The binder covers a patch of bacterial D,D-heptose 1,7-bisphosphate phosphatase made mostly of loops, where tyrosines, an isoleucine and exposed backbone are bordered by charged helix residues. Plausible as they may be, the structures and binding effects here are all computed, and none has been measured.

The target sequence: MPNDKNSHSLNKNKALFLDRDGVINYDYGYVYKKENFIFRSEIFDICKKALFYKFKIIIITNQSGIGQNLYTKKDFDLLNKFMIEKFTAKKIQISDVYYCPYHPIKGKGKYLKDSYNRKPNPGMLIQASREHLINLNESIMIGDKETDYKAAISAKLKYYIDANQKDWDQKFFKLIYDLRKNKCDNEHNN

The starting 64-residue minibinder: MSATIRYDPRAGRFLSARKSDPGRLLTDDEQRSLADAFRRAMDEARAALAAGRDGVQTFTWRAR

Residues are the binder's unless marked as the target's. The binder docks through its first helix, its second strand and a loop. Each mutant is built on, and compared with, the best design so far, called the working design.

A35S is predicted to boost binding. Ala35, on the helix, only grazes target Tyr26, Ile38, Phe39 and Ser41. Serine hydrogen-bonds to the backbone of target Phe39 and Ser41 and to the Ser41 side chain, while its own backbone bonds to target Tyr26. A small hydroxyl seems to satisfy polar groups that a methyl cannot. Ser35 joins the working design.

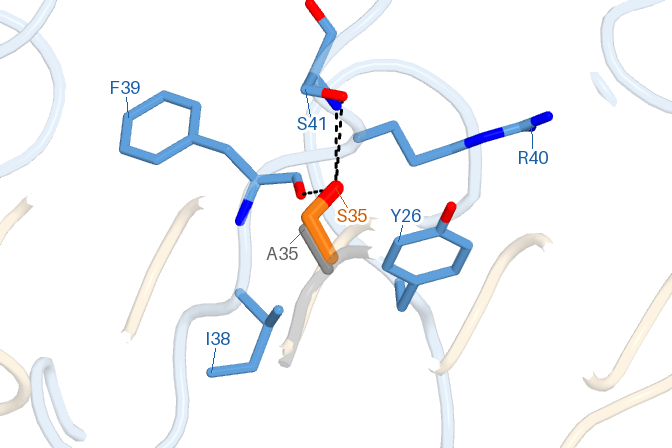
A35S beside target Tyr26, Ile38, Phe39, Arg40 and Ser41, with the old side chain gray, the new one orange and target residues blue. Here and below, any dashes link polar atoms that lie close in one sampled model; the text follows the consensus of the predictions, so the two can differ.

F38M, a turn further along, ranks higher. Phenylalanine packs against target Tyr26, Tyr28 and Ile38, whereas methionine keeps only Tyr26 and Ile38. A flexible hydrophobic chain may fit more comfortably, though the contacts alone do not explain the improvement. Met38 is carried forward.

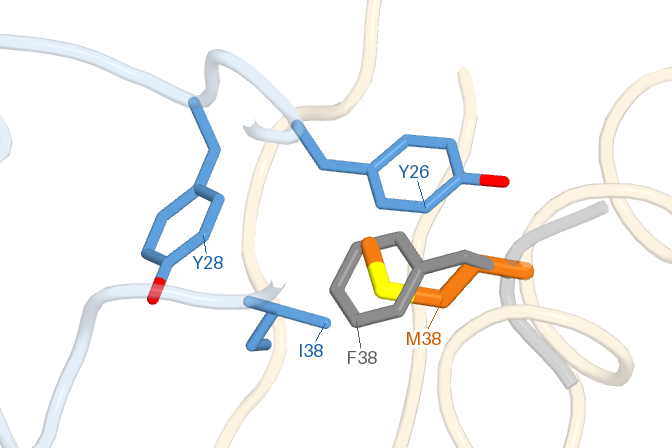
F38M with target Tyr26, Tyr28 and Ile38.

R24N with D43N gives a large predicted loss. Loop position 24 skims target Glu35 with either side chain, and helix position 43 gives up a faint contact with target Lys166. Elsewhere, Gln31 gains packing on target Ile38 and Arg39 a hydrogen bond to target Ser41. Both substitutions remove a charge near an opposite one on the target, which may matter, but the contacts hardly account for such a drop.

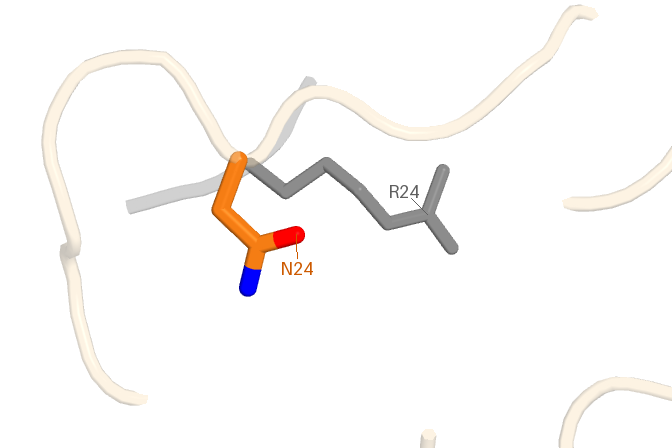
R24N, with no target residue close enough to draw.

L49Y is predicted to be tolerated, with no real change. Neither residue at this helix position makes steady contact with the target, so Leu49 stays.

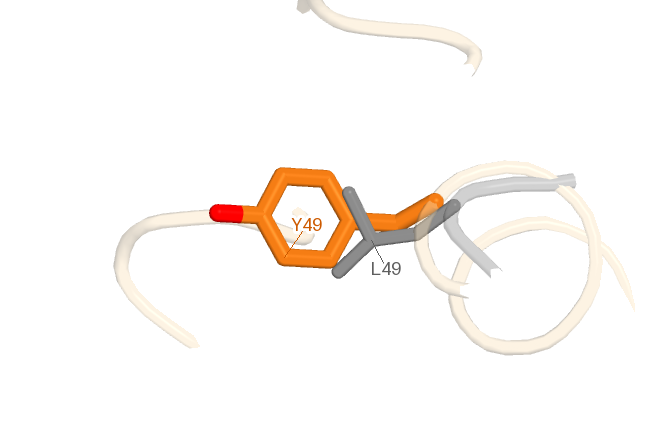
L49Y, with no target residue near enough to show.

R18E ranks about level. This strand position has no lasting target contact before or after, which probably explains why reversing its charge matters so little. Arg18 remains.

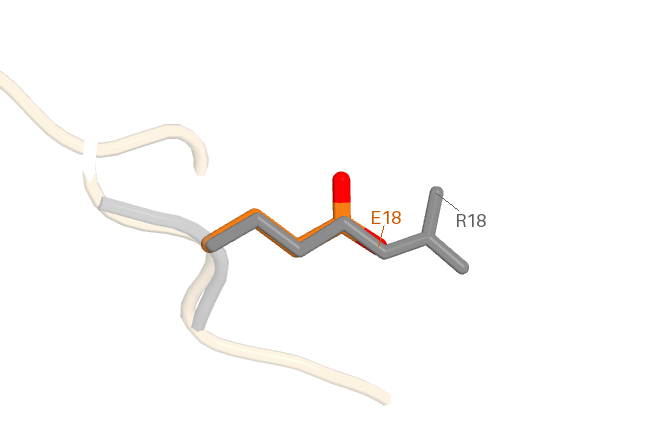
R18E, with no target residue within drawing range.

The pair D28P and R46K is computed to be unfavorable. On the helix, lysine preserves Arg46's hydrogen bond to the backbone of target Asn164, but proline forfeits Asp28's salt bridge with target Lys86. Gln31 also trades its bond to the target Phe37 backbone for packing on target Ile38 and Phe39. The missing salt bridge is a plausible cause, though the substitutions are not separated. Both are dropped.

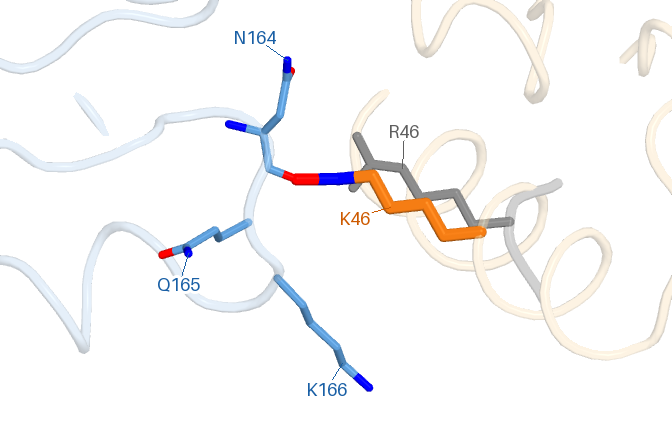
R46K with target Asn164, Gln165 and Lys166.

L34E is predicted to be severely damaging. Glutamate still lies against target Ile38, as the helix leucine does, but puts a charge on a hydrophobic side chain, probably at a high cost in lost hydration. The interface also shifts: Leu25 leaves target Glu35 and the Arg39 backbone loses its bond to target Tyr26. New contacts, including a backbone bond from Phe14 to target Asp27, do not compensate.

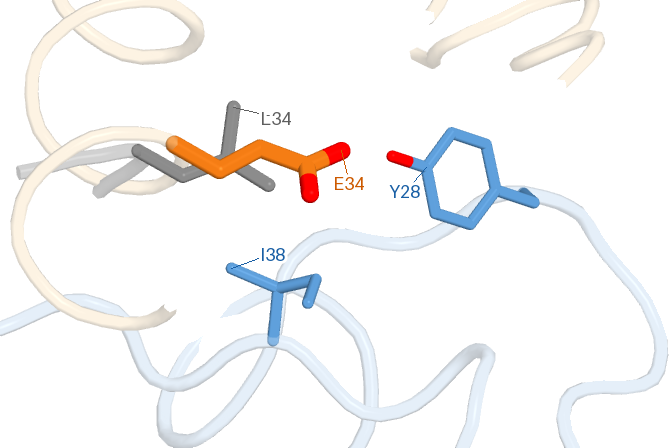
L34E with target Tyr28 and Ile38.

Q31N together with M42R brings a predicted gain. On the helix, Gln31 bonds to the backbone of target Phe37 and Phe39; the shorter asparagine keeps the Phe39 bond and packs against that residue too. Met42 by now only brushes target Tyr26, and arginine sits near target Arg40, a like-charge pairing that would not normally help. Ser35 loses its bond to the target Ser41 side chain. A snugger amide is a tempting explanation, but neither substitution can be credited alone. Both enter the working design.

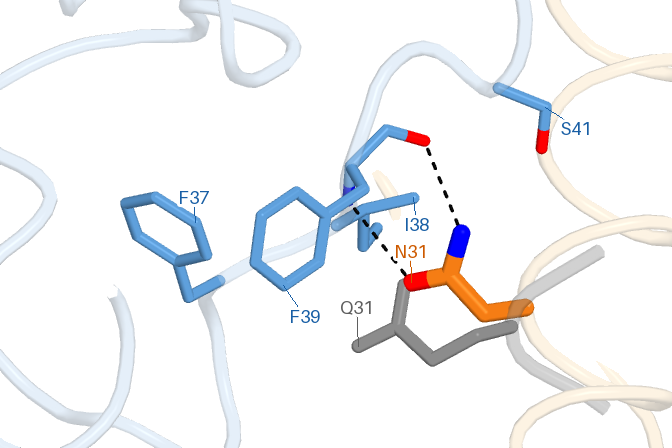
Q31N with target Phe37, Ile38, Phe39 and Ser41.

D28E leaves predicted binding essentially unchanged. The longer acid swaps a salt bridge with target Lys86 for one with target Lys90, so either lysine appears to serve. Asp28 is retained.

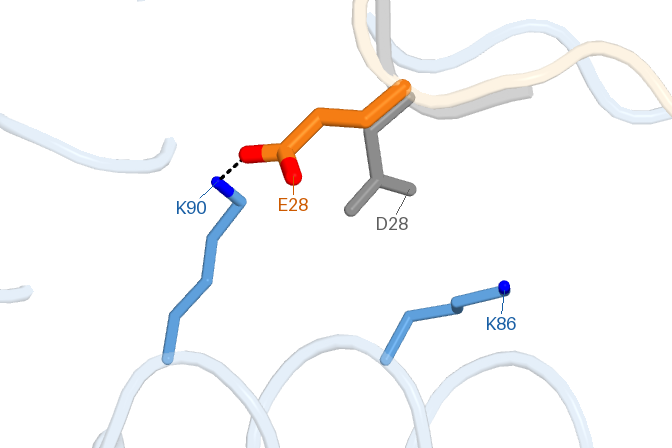
D28E with target Lys86 and Lys90.

R24K is computed to be neutral. Lysine keeps the positive charge and loses only a glancing contact with target Glu35, which apparently contributes little. Arg24 stays.

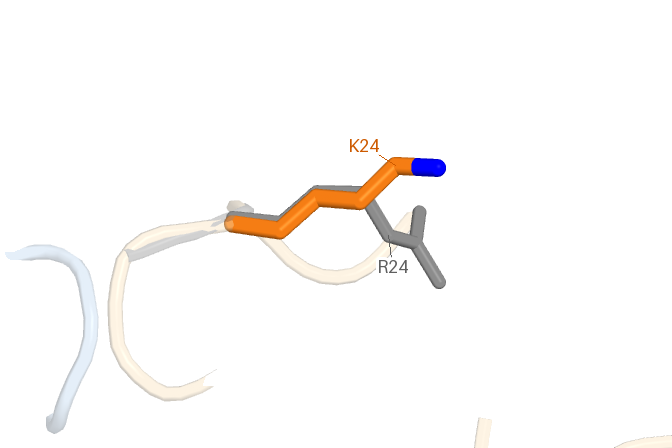
R24K, with no target residue close enough to appear.

M38F combined with R39E ranks about the same as the working design. The restored phenylalanine packs on target Tyr26 and Ile38, just as methionine does. Arg39 bonds to target Tyr26 through its backbone; glutamate bonds to and packs on that tyrosine and forms a salt bridge with target Arg40, but also approaches the like-charged target Glu42. Ser35 gains packing on target Tyr26 and loses its bond to the target Phe39 backbone. These effects may cancel, and neither substitution is kept.

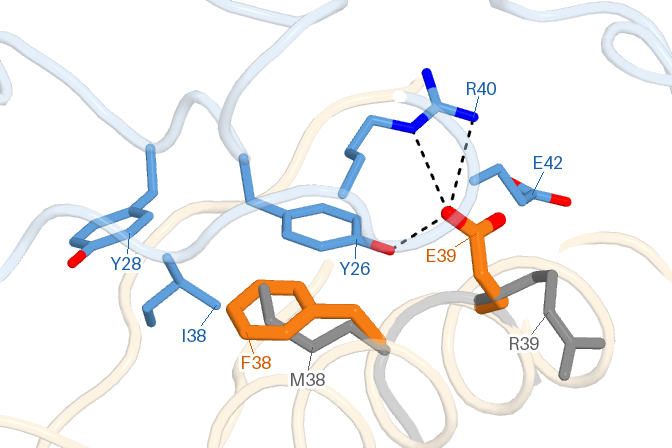
R39E and M38F with target Tyr26, Tyr28, Ile38, Arg40 and Glu42.

For L15A, the prediction is neither gain nor loss. Both side chains at this strand position make only marginal contact with target Tyr28, so trimming removes little. Leu15 remains.

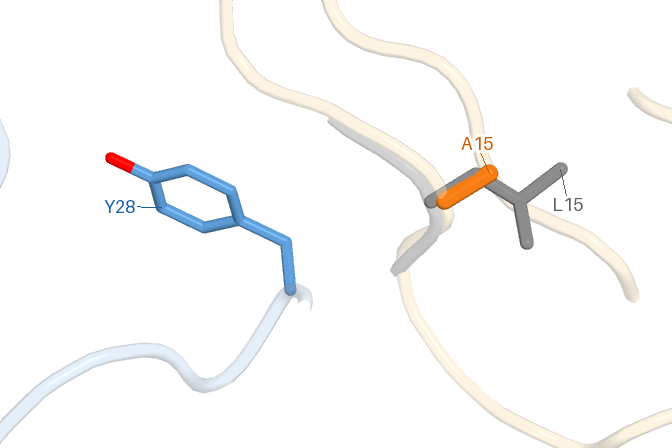
L15A with target Tyr28.

S35F is predicted to diminish binding drastically, and the mutant cannot be placed on the target with confidence. Serine here bonds to target Tyr26 and the backbone of target Phe39 and Ser41. Phenylalanine has no hydroxyl and is probably too bulky for a site that accepts alanine and serine.

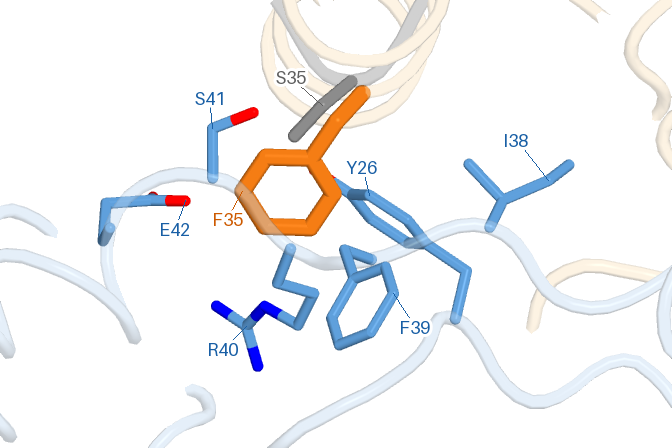
S35F laid onto the earlier design's pose, with target Tyr26, Ile38, Phe39, Arg40, Ser41 and Glu42.

F14V plus S35L ranks far lower, with no reliable docked structure. The pair replaces a strand ring that packs on target Tyr26 and the hydrogen-bonding serine. Crowding at 35 would fit the phenylalanine result, but the smaller residue at 14 may also contribute.

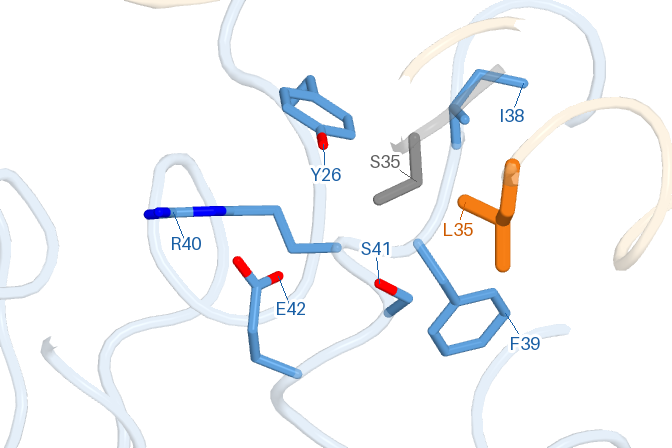
S35L with target Tyr26, Ile38, Phe39, Arg40, Ser41 and Glu42.

R46T makes no appreciable difference to predicted binding. Threonine loses the hydrogen bond to the target Asn164 backbone and gains nothing, suggesting that this bond is dispensable. The working design keeps Arg46.

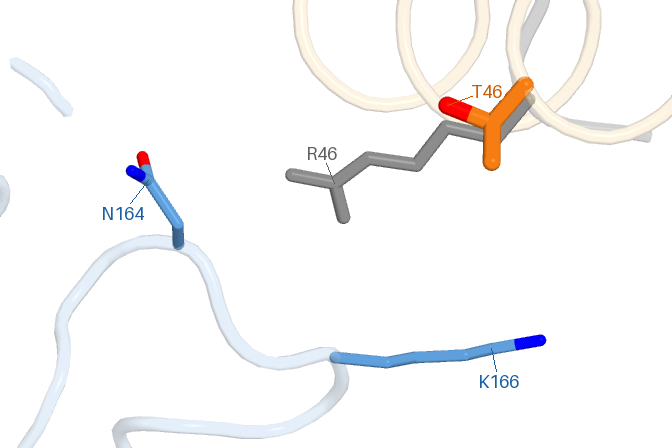
R46T with target Asn164 and Lys166.

S16I with N31L is computed to be strongly unfavorable, and the binding mode becomes uncertain. Ser16, on the strand, only grazes target Tyr28, while Asn31 bonds to the target Phe39 backbone, which a leucine side chain cannot do. Losing that bond may be the problem, although added bulk at 16 cannot be excluded.

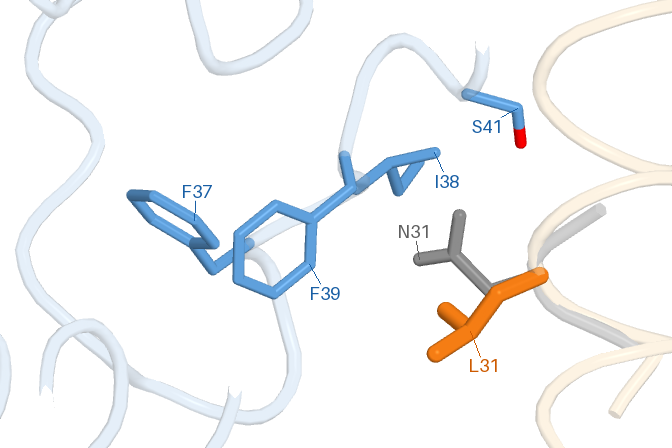
N31L laid onto the earlier design's pose, with target Phe37, Ile38, Phe39 and Ser41.

M38Q produces a steep predicted loss and no dependable pose. Glutamine is about methionine's size, but would bring a polar amide to target Tyr26 and Ile38. Since phenylalanine also packs here, hydrophobicity seems more important than exact shape.

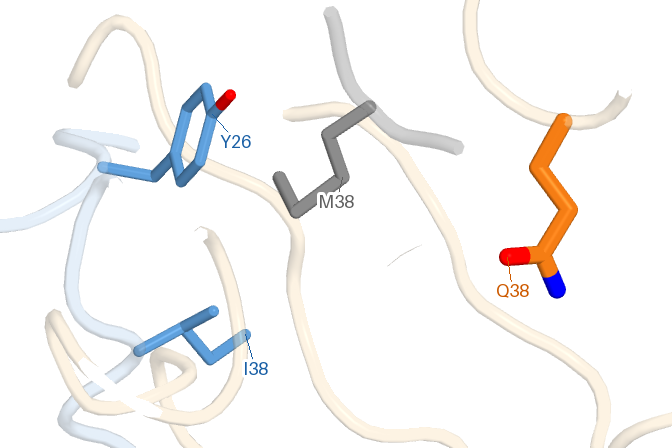
M38Q laid onto the earlier design's pose, with target Tyr26 and Ile38.

N31E is predicted to be highly damaging. Glutamate exchanges asparagine's hydrogen bond and packing at target Phe39 for a salt bridge with target Lys86. Ser35 gains contact with target Ser41, but Leu25 comes away from target Lys34, Glu35 and Phe82. The new charge pair appears to be a poor trade for the backbone bond and loop packing, and Asn31 stays.

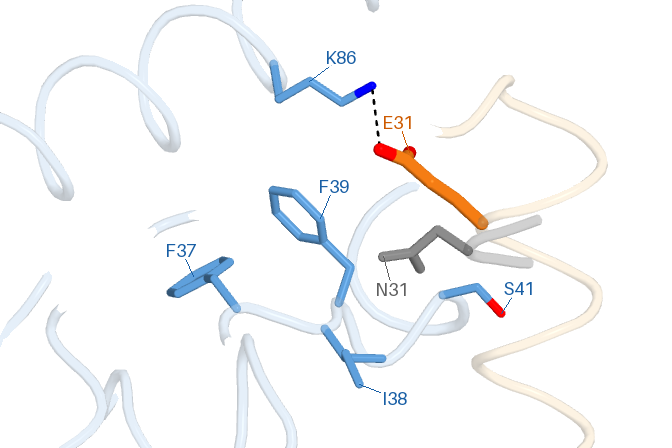
N31E with target Phe37, Ile38, Phe39, Ser41 and Lys86.

The best design overall carries Q31N, A35S, F38M and M42R. It ranks far higher than the start and has a confidently predicted interface.

Its sequence: MSATIRYDPRAGRFLSARKSDPGRLLTDDENRSLSDAMRRARDEARAALAAGRDGVQTFTWRAR

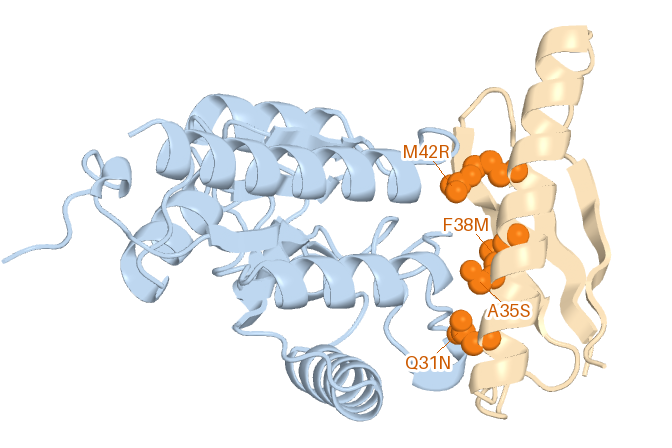
The final complex, with the target pale blue, the binder pale orange and side chains that differ from the start as orange spheres.

Against this target, the predictions favor a helix that combines hydrophobic packing with short hydrogen bonds to exposed loop backbone. Position 35 wants a small residue, preferably serine, for target Tyr26, Phe39 and Ser41. Position 31 suits a neutral amide facing the target Phe39 backbone. Positions 34 and 38 want hydrophobic side chains, best leucine and methionine among those tried, against target Ile38 and Tyr26.

Around that core, the modelled interface has Phe14 on target Tyr26, Leu25 on target Lys34, Glu35 and Phe82, and an acid at 28 paired with a target lysine, though none is shown in isolation to be essential. Positions 15, 18, 46 and 49 accept the substitutions tried singly there. The predictions argue against bulk at 35, an acid at 31 or 34, a polar side chain at 38, and removing the charges at 24 and 43 together.